# Reshaping a minibinder against FlgD

The target was the basal-body rod modification protein FlgD from Planctomycetota: MSAVDSLSNTPSTAGFSASQSGFSAMTSDDFAKIIFTELTKQDPLSPSDTNALIQQISGIRSIQSNLDLTSKLESLVSQNEFAGAATLIGKQATGLSAEGSRVSGLVKSVSNSREGAVLSLEGGGTLLFSALEKVEPAPAEDSGGEP

The starting design was a two-helix minibinder of 68 residues: SDELEKVKAEARAQNAKSYKDIASAREFLDKIEKSGAGDSQEVRDLIAEIRTFLAKAEKNNEKNEKLI

The two are predicted to dock like this:
């Protein structure tokens, strides 16, 4: 397991600053330039006012960077939840359905939804992974007609 | 999940900083609106766009709190 899959010892992170680009980064920079220009046309800025403006521009760029990080975080959380839910295929799951009733069944499949990973139970019920209360191994093979 | 926890840790720090930067930007915009530059329609329009961006960023920070 010499890092072929998840460890590429590479400094590929060197490109992440370039990926902040796109519409949001350019738009913020343009707004900062316009505001700076309008302020200096009306009244010359003192050194302390200039520093305050520069700090605000830097702050806006930092806020934009946090938005980009959020997009990555959302993706990773979704992938992690789906992967965790997928490990439950073939196991007995119990939890609260969207209708408020407790359901229990063998997990047949897992799908994504806007609200998270959804467990599809044998017998037709569904259960959000976030509403899962209990997981058990599959019942023994001769547990009668209970799927 | 090691990558997820690393990203969560980075996100916690950036999210806290983002709240502070938003508050600071709003104070700065308030000062501009009170100044002579605030009499310019061009400046008011730009400020409105920035305020919209800051509001979206604030909602994003609230979403992050649920993810991290």
């Amino acid at each position: 397991m010499s890092a072929v899959d998840s460890l590429s010892n590479t400094p590929s992170t060197a490109g992440f600053s370039a990926s902040q680009s796109g519409f949001s980064a350019m738009t913020s920079d343009d707004f900062a330039k316009i505001i700076f220009t309008e302020l200096t046309k009306q009244d010359p800025l003192s050194p302390s006012d200039t520093n305050a403006l520069i700090q605000q521009i830097s702050g806006i760029r930092s806020i934009q960077s946090n938005l980009d990080l959020t997009s990555k975080l959302e993706s990773l959380v979704s992938q992690n939840e789906f992967a965790g839910a997928a490990t439950l295929i073939g196991k007995q799951a119990t939890g609260l359905s969207a209708e408020g009733s407790r359901v229990s069944g063998l997990v047949k499949s897992v799908s994504n939804s806007r609200e998270g990973a959804v467990l599809s139970l044998e017998g037709g019920g569904t259960l959000l992974f976030s509403a899962l209360e209990k997981v058990e191994p599959a019942p023994a093979e001769d547990s009668g007609g209970e799927p | 999940s090691d990558e997820l926890e690393k990203v969560k840790a980075e996100a916690r720090a950036q999210n806290a900083k983002s709240y502070k930067d938003i508050a600071s930007a709003r104070e700065f915009l308030d000062k501009i609106e009170k100044s002579g530059a605030g009499d310019s329609q061009e400046v008011r329009d730009l400020i409105a766009e920035i305020r919209t961006f800051l509001a979206k960023a604030e909602k994003n920070n609230e979403k992050n709190e649920k993810l991290i």

The site on FlgD was mostly helical. Hydrophobic residues such as F31, I35, I63, L67 and L73 shared it with polar ones, including Q56, N66 and T70, and the acidic E38 and E74.

All structures and binding outcomes here came from a model's predictions of each variant's interface, not from measurement. Each round was compared with the parent sequence, the best design up to that point.

## Round 1: F28T + L54F

With F28T + L54F, predicted binding was far weaker. Binder F28 had rested against target A52, L53 and Q56, while binder L54 only grazed target I63. The variant could not be placed reliably, so loss of the ring at 28 was only a possible cause.

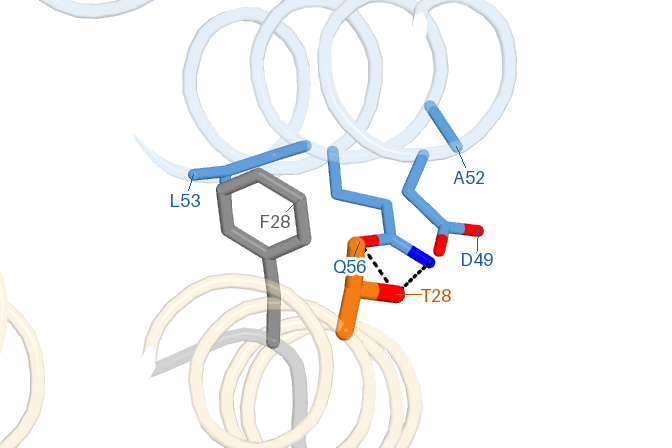
F28T near target D49, A52, L53 and Q56, with the old side chain gray, the new one orange and target residues blue. In every panel, a dashed line is a polar contact in that particular model; only those that persist from model to model count as bonds in the text.

## Round 2: D21N + L46A

D21N + L46A was predicted to be neutral, and the parent sequence stayed. Binder N21 kept the contacts with target G59 and I63, suggesting that the charge was dispensable. Binder A46, though smaller, still met target I34 and I35 and added F31.

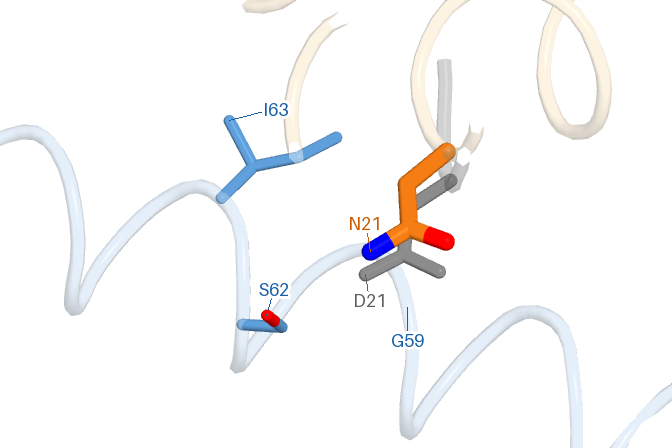
D21N beside target G59, S62 and I63.

## Round 3: A25L + E49D

A25L + E49D ranked higher and became the parent sequence. In the binder's first helix, A25 had made a backbone hydrogen bond to target Q56; leucine lay against both Q56 and I60. The added hydrophobic contact was the likelier explanation, since binder position 49 had no steady partner before or after.

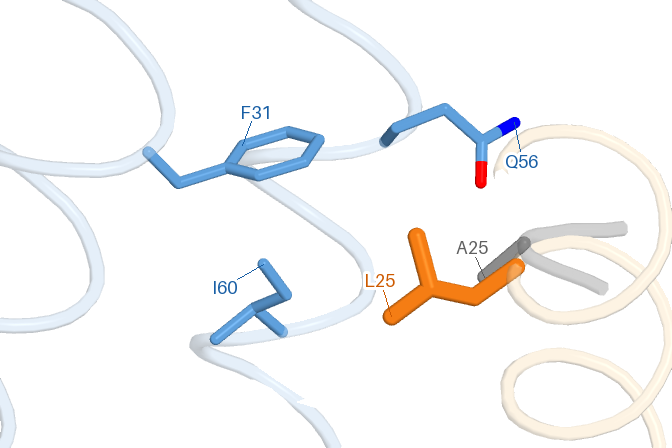
A25L among target F31, Q56 and I60.

## Round 4: A11T + F28T + L67I

A11T + F28T + L67I badly underperformed in silico and was dropped. Binder T28 reached target I35 and hydrogen-bonded to Q56, but gave up the ring's contacts with F31 and L53, probably a poor trade. Meanwhile, binder T11 added target L73, and binder I67 lost target E74.

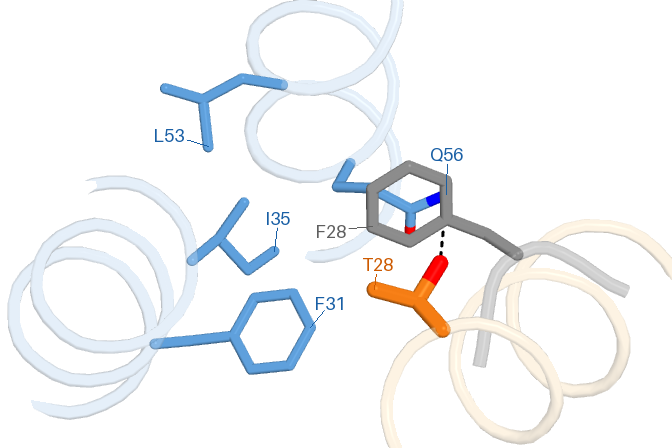
F28T with target F31, I35, L53 and Q56.

## Round 5: F28Y + G36P

F28Y + G36P was expected to enhance affinity, and both changes were carried forward. Binder Y28 preserved the aromatic contacts with target F31, L53 and Q56 and added A52. In the binder's loop, proline only brushed target Q42, as glycine had, but may have helped by stiffening the backbone.

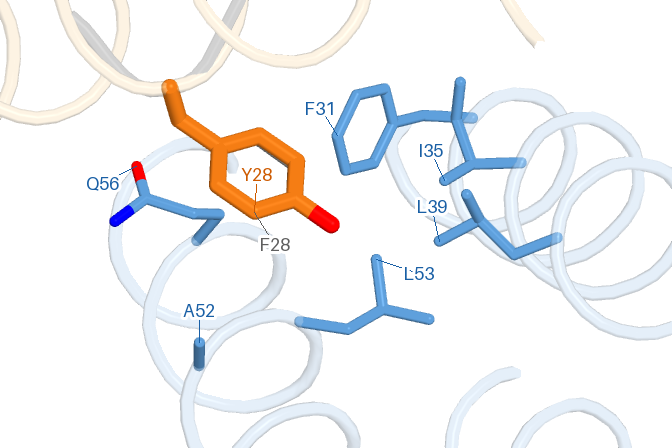
F28Y amid target F31, A52, L53 and Q56.

## Round 6: P36E + A57Y

P36E + A57Y ranked far lower and was discarded. Binder P36 had skimmed target Q42, and binder A57 target I63 and L67. No trustworthy complex emerged; tyrosine may have crowded the interface, or the loop may have missed its proline.

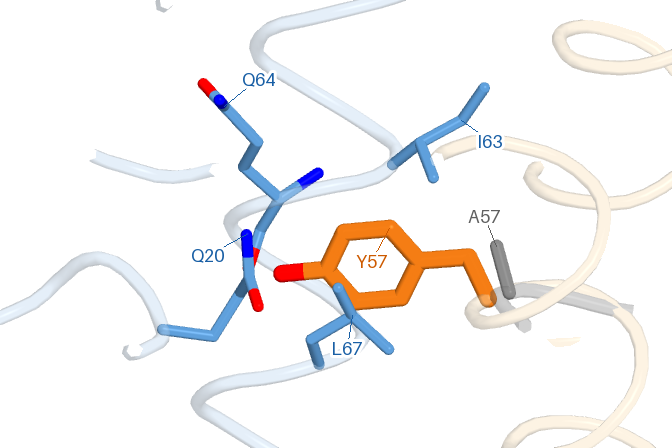
A57Y overlaid on the parent's pose, near target I63, Q64 and L67.

## Round 7: L4I + Q14D + L29F

L4I + Q14D + L29F was predicted to be strongly deleterious and was not kept. Binder Q14 had hydrogen-bonded to target S65, which a shorter aspartate might not reach. Binder L4 had met target L76, V77 and N80, and binder L29 had grazed target F31. With the variant's placement uncertain, the cause stayed open.

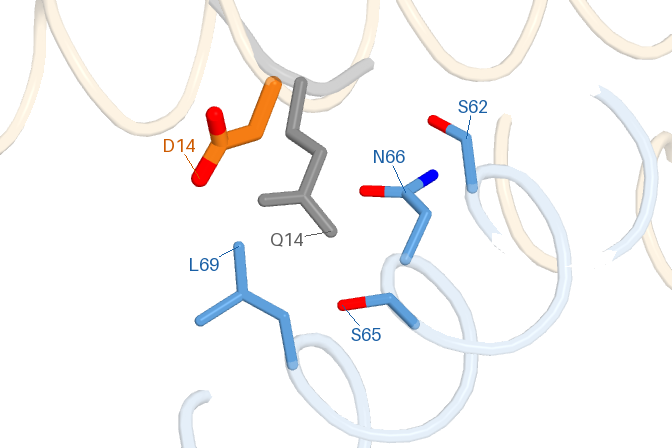
Q14D superimposed on the parent's pose, with target S62, S65, N66 and L69.

## Round 8: E10D + F53Y

Predicted binding was much weaker for E10D + F53Y, so the parent sequence stood. In the binder's second helix, F53 had nestled among target F23, I63, Q64 and L67; tyrosine lost Q64 and gained F31. Its hydroxyl may have suited this largely nonpolar pocket poorly. Binder position 10 lost only a faint contact with target L69.

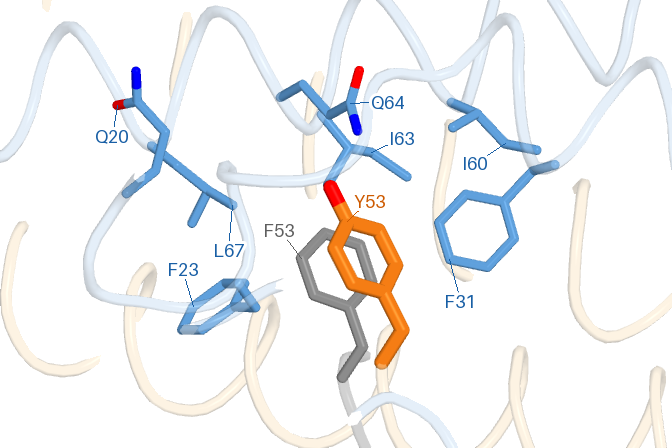
F53Y among target F23, F31, I63, Q64 and L67.

## Round 9: E3D + F53Y

E3D + F53Y also ranked far lower and was rejected. Binder E3 had only a marginal contact with target L76 to lose. Once again, binder Y53 lost target Q64 and binder Y28 lost target F31, pointing toward the shared F53Y change.

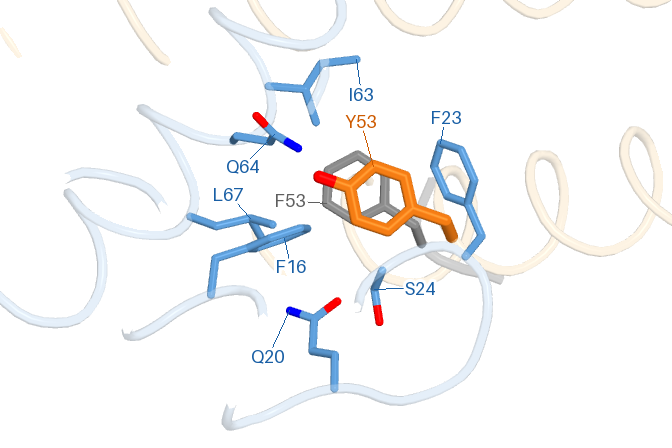
F53Y beside target F23, I63, Q64 and L67.

## Round 10: S18N + S40Y + N64S

S18N + S40Y + N64S was expected to reduce affinity sharply and was set aside. Binder S18 and S40 had touched target N66 and E38, respectively, and binder N64 had hydrogen-bonded to target T70. Enlarging the serines may have caused crowding, but there was no dependable structure to check.

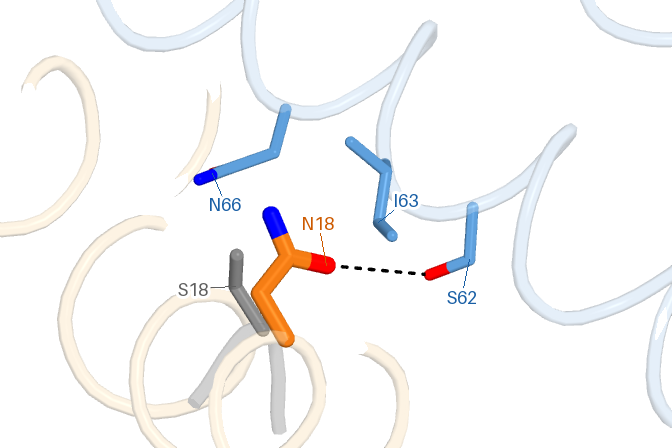
S18N laid onto the parent's pose, near target S62, I63 and N66.

## Round 11: I50W + K56E + N64E

I50W + K56E + N64E outperformed the parent sequence in silico and replaced it. Binder I50 had contacted target F23 and F31; the broad tryptophan ring spanned M26, T27, F31 and I60, plausibly burying more hydrophobic surface.

Binder E56 reached target F23, where lysine had lacked a steady partner. Binder E64 kept the hydrogen bond to target T70 and added one to N66, although binder Q14 and N15 lost their hydrogen bonds. No single change could be credited.

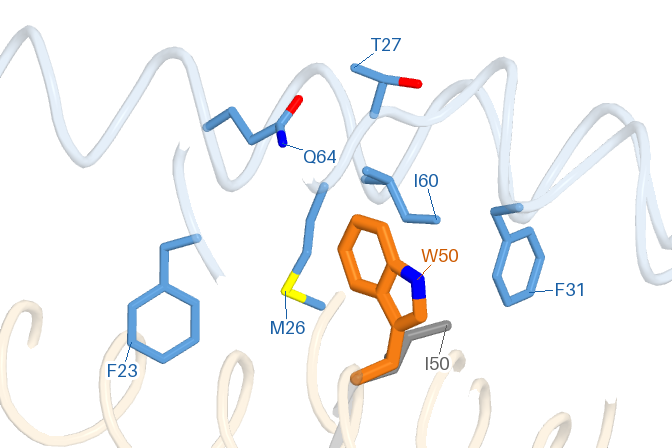
I50W with target F23, M26, T27, F31 and I60.

## Round 12: E64D + L67F

E64D + L67F ranked much lower and went no further. Binder D64 lost the bond to target N66 and sat near target E74, where like charges could repel. Binder F67 met target V77 instead of the leucine's partners, L73 and E74.

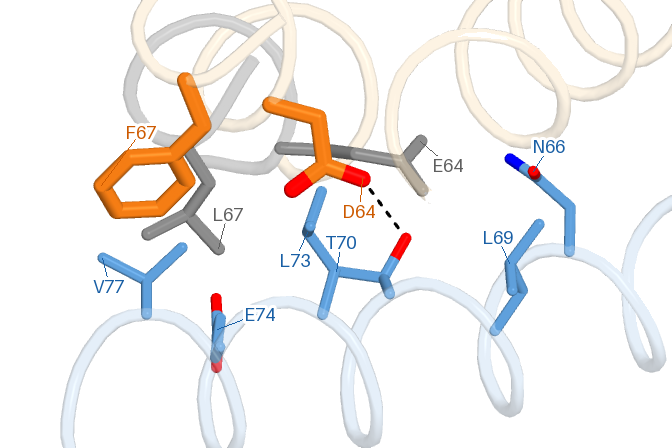
E64D + L67F near target N66, T70, L73, E74 and V77.

## Round 13: E3L + E64R

For E3L + E64R, predicted binding was weaker, and neither change was kept. Binder R64 still hydrogen-bonded to target T70 and reached the backbone of N66, while binder L3 found no steady partner. Binder V7, E10 and A11 lost contacts with target L73 or L69, so the long arginine may have disturbed the neighboring helix.

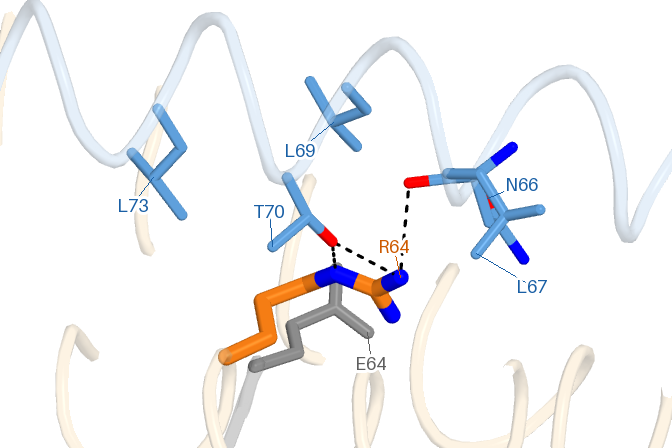
E64R beside target N66, L69, T70 and L73.

## Round 14: Y28W + I32V + D49N

Y28W + I32V + D49N underperformed in silico, leaving the parent sequence in place. Binder W28 exchanged target A52 for I35, and the shorter binder V32 lost target L39. Binder positions 49, 50 and 53 all parted from target M26, suggesting a looser hydrophobic fit.

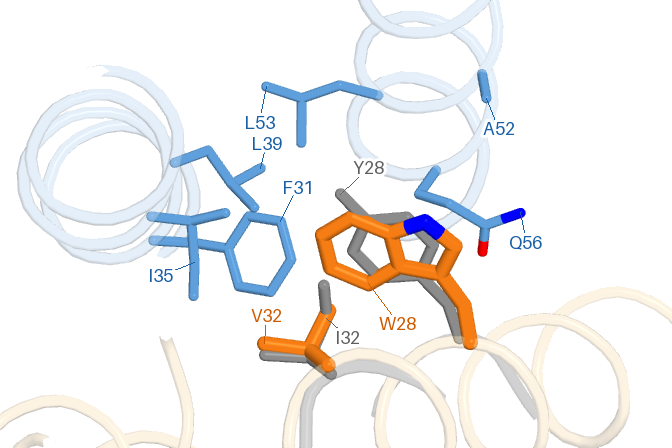
Y28W + I32V among target F31, I35, L39, A52, L53 and Q56.

## Round 15: Y28I + L46K

Y28I + L46K was predicted to be highly deleterious and was dropped. Binder I28 retained target L53 and Q56 but lost F31 and A52. Binder K46 lost target I35 and put a charge beside the nonpolar F31 and I34. Either change could have been costly.

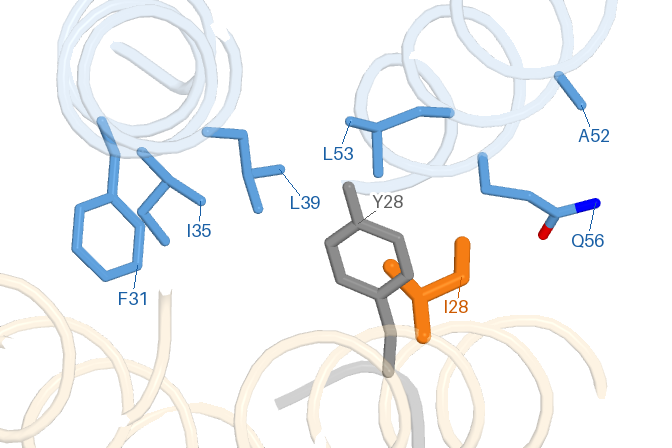
Y28I near target F31, A52, L53 and Q56.

## Round 16: Y28L + S40A + F53Y

A large reduction in affinity was expected from Y28L + S40A + F53Y, which was not adopted. Binder L28, like isoleucine, missed target F31 and A52, while binder A40 still touched target E38. Binder Y53 hydrogen-bonded to target Q64 but lost M26; finding a polar partner did not rescue this combination.

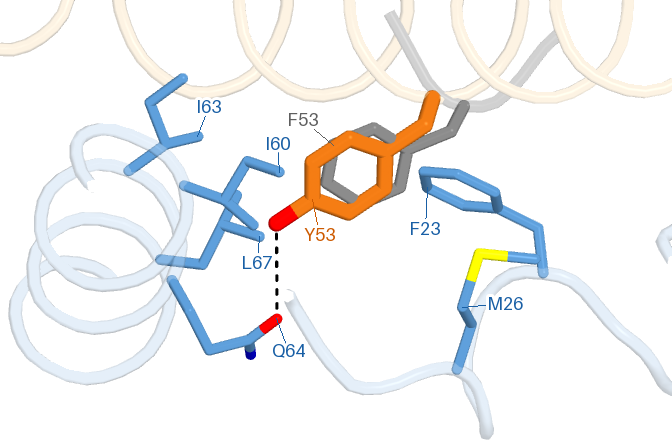
F53Y with target F23, M26, I63, Q64 and L67.

## Round 17: E3P + D21E + E64A

E3P + D21E + E64A ranked about level with the parent sequence, which was retained. Binder E21 preserved the contacts with target G59, S62 and I63, and binder P3 had no steady partner. Binder A64 touched target T70 without glutamate's hydrogen bonds, but binder N15 regained its bond to target N66, perhaps compensating.

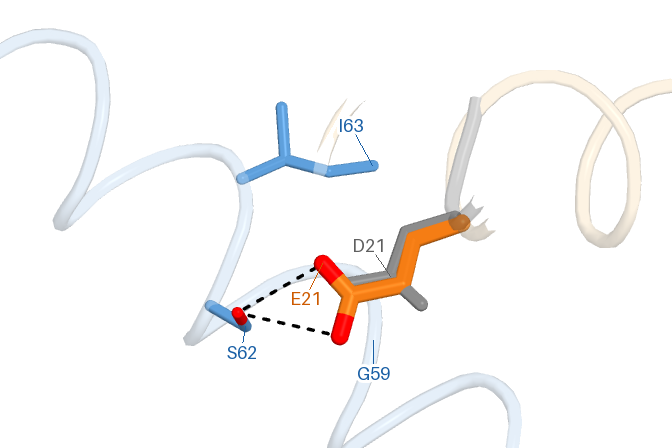
D21E next to target G59, S62 and I63.

## Round 18: Q14R + E64A

Q14R + E64A left predicted binding essentially unchanged and was not carried forward. Binder R14 kept target L69 and traded contact with N66 for a hydrogen bond to S65. As before, binder position 64 lost its hydrogen bonds while binder N15 picked up target N66.

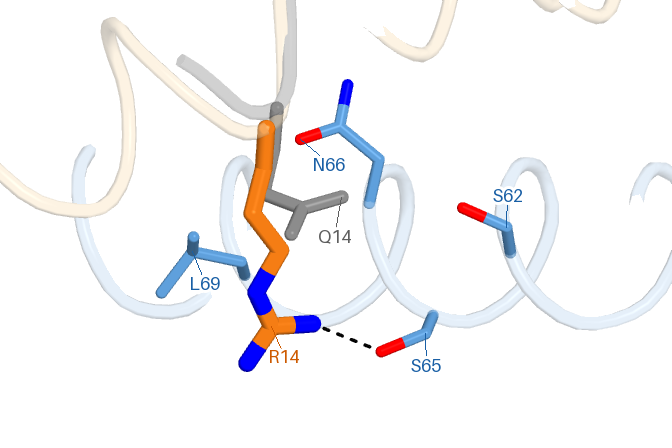
Q14R beside target S62, S65, N66 and L69.

## What FlgD wants from a binder

The best design came from round 11 and ranked far above the start. It carried A25L + F28Y + G36P + E49D + I50W + K56E + N64E.

Its sequence was: SDELEKVKAEARAQNAKSYKDIASLREYLDKIEKSPAGDSQEVRDLIADWRTFLAEAEKNNEKEEKLI

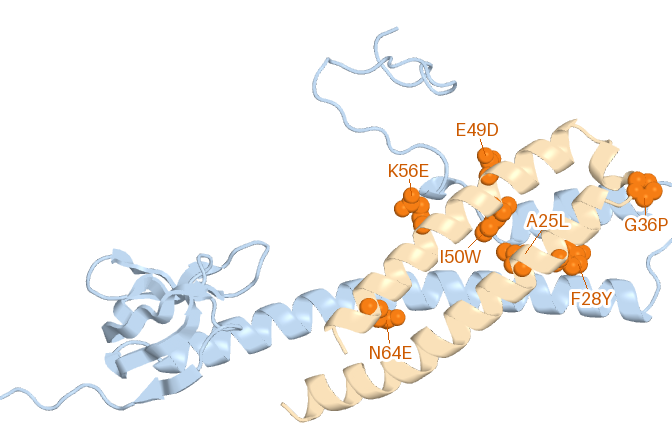
The final complex, with the target pale blue, the binder pale orange and side chains that differ from the start as orange spheres.

The predictions favored a hydrophobic center on the binder, although no change was tested alone. It comprised leucine at 25 against target I60, tyrosine at 28 against target F31, A52 and L53, tryptophan at 50 across target M26 and F31, and phenylalanine at 53 among target F23, I63 and L67. Binder L4, V7 and L67 extended the nonpolar contact along target L73 to V77.

Polar contacts looked more negotiable. Binder position 21 accepted asparagine or glutamate, and 64 accepted alanine despite the lost hydrogen bonds.

The predictions most consistently disfavored variants with tyrosine at binder position 53 or a non-aromatic residue at 28. On thinner evidence, they also argued against tryptophan at 28, lysine at 46, bulk at 57, aspartate or arginine at 64, and replacing the leucine at 67.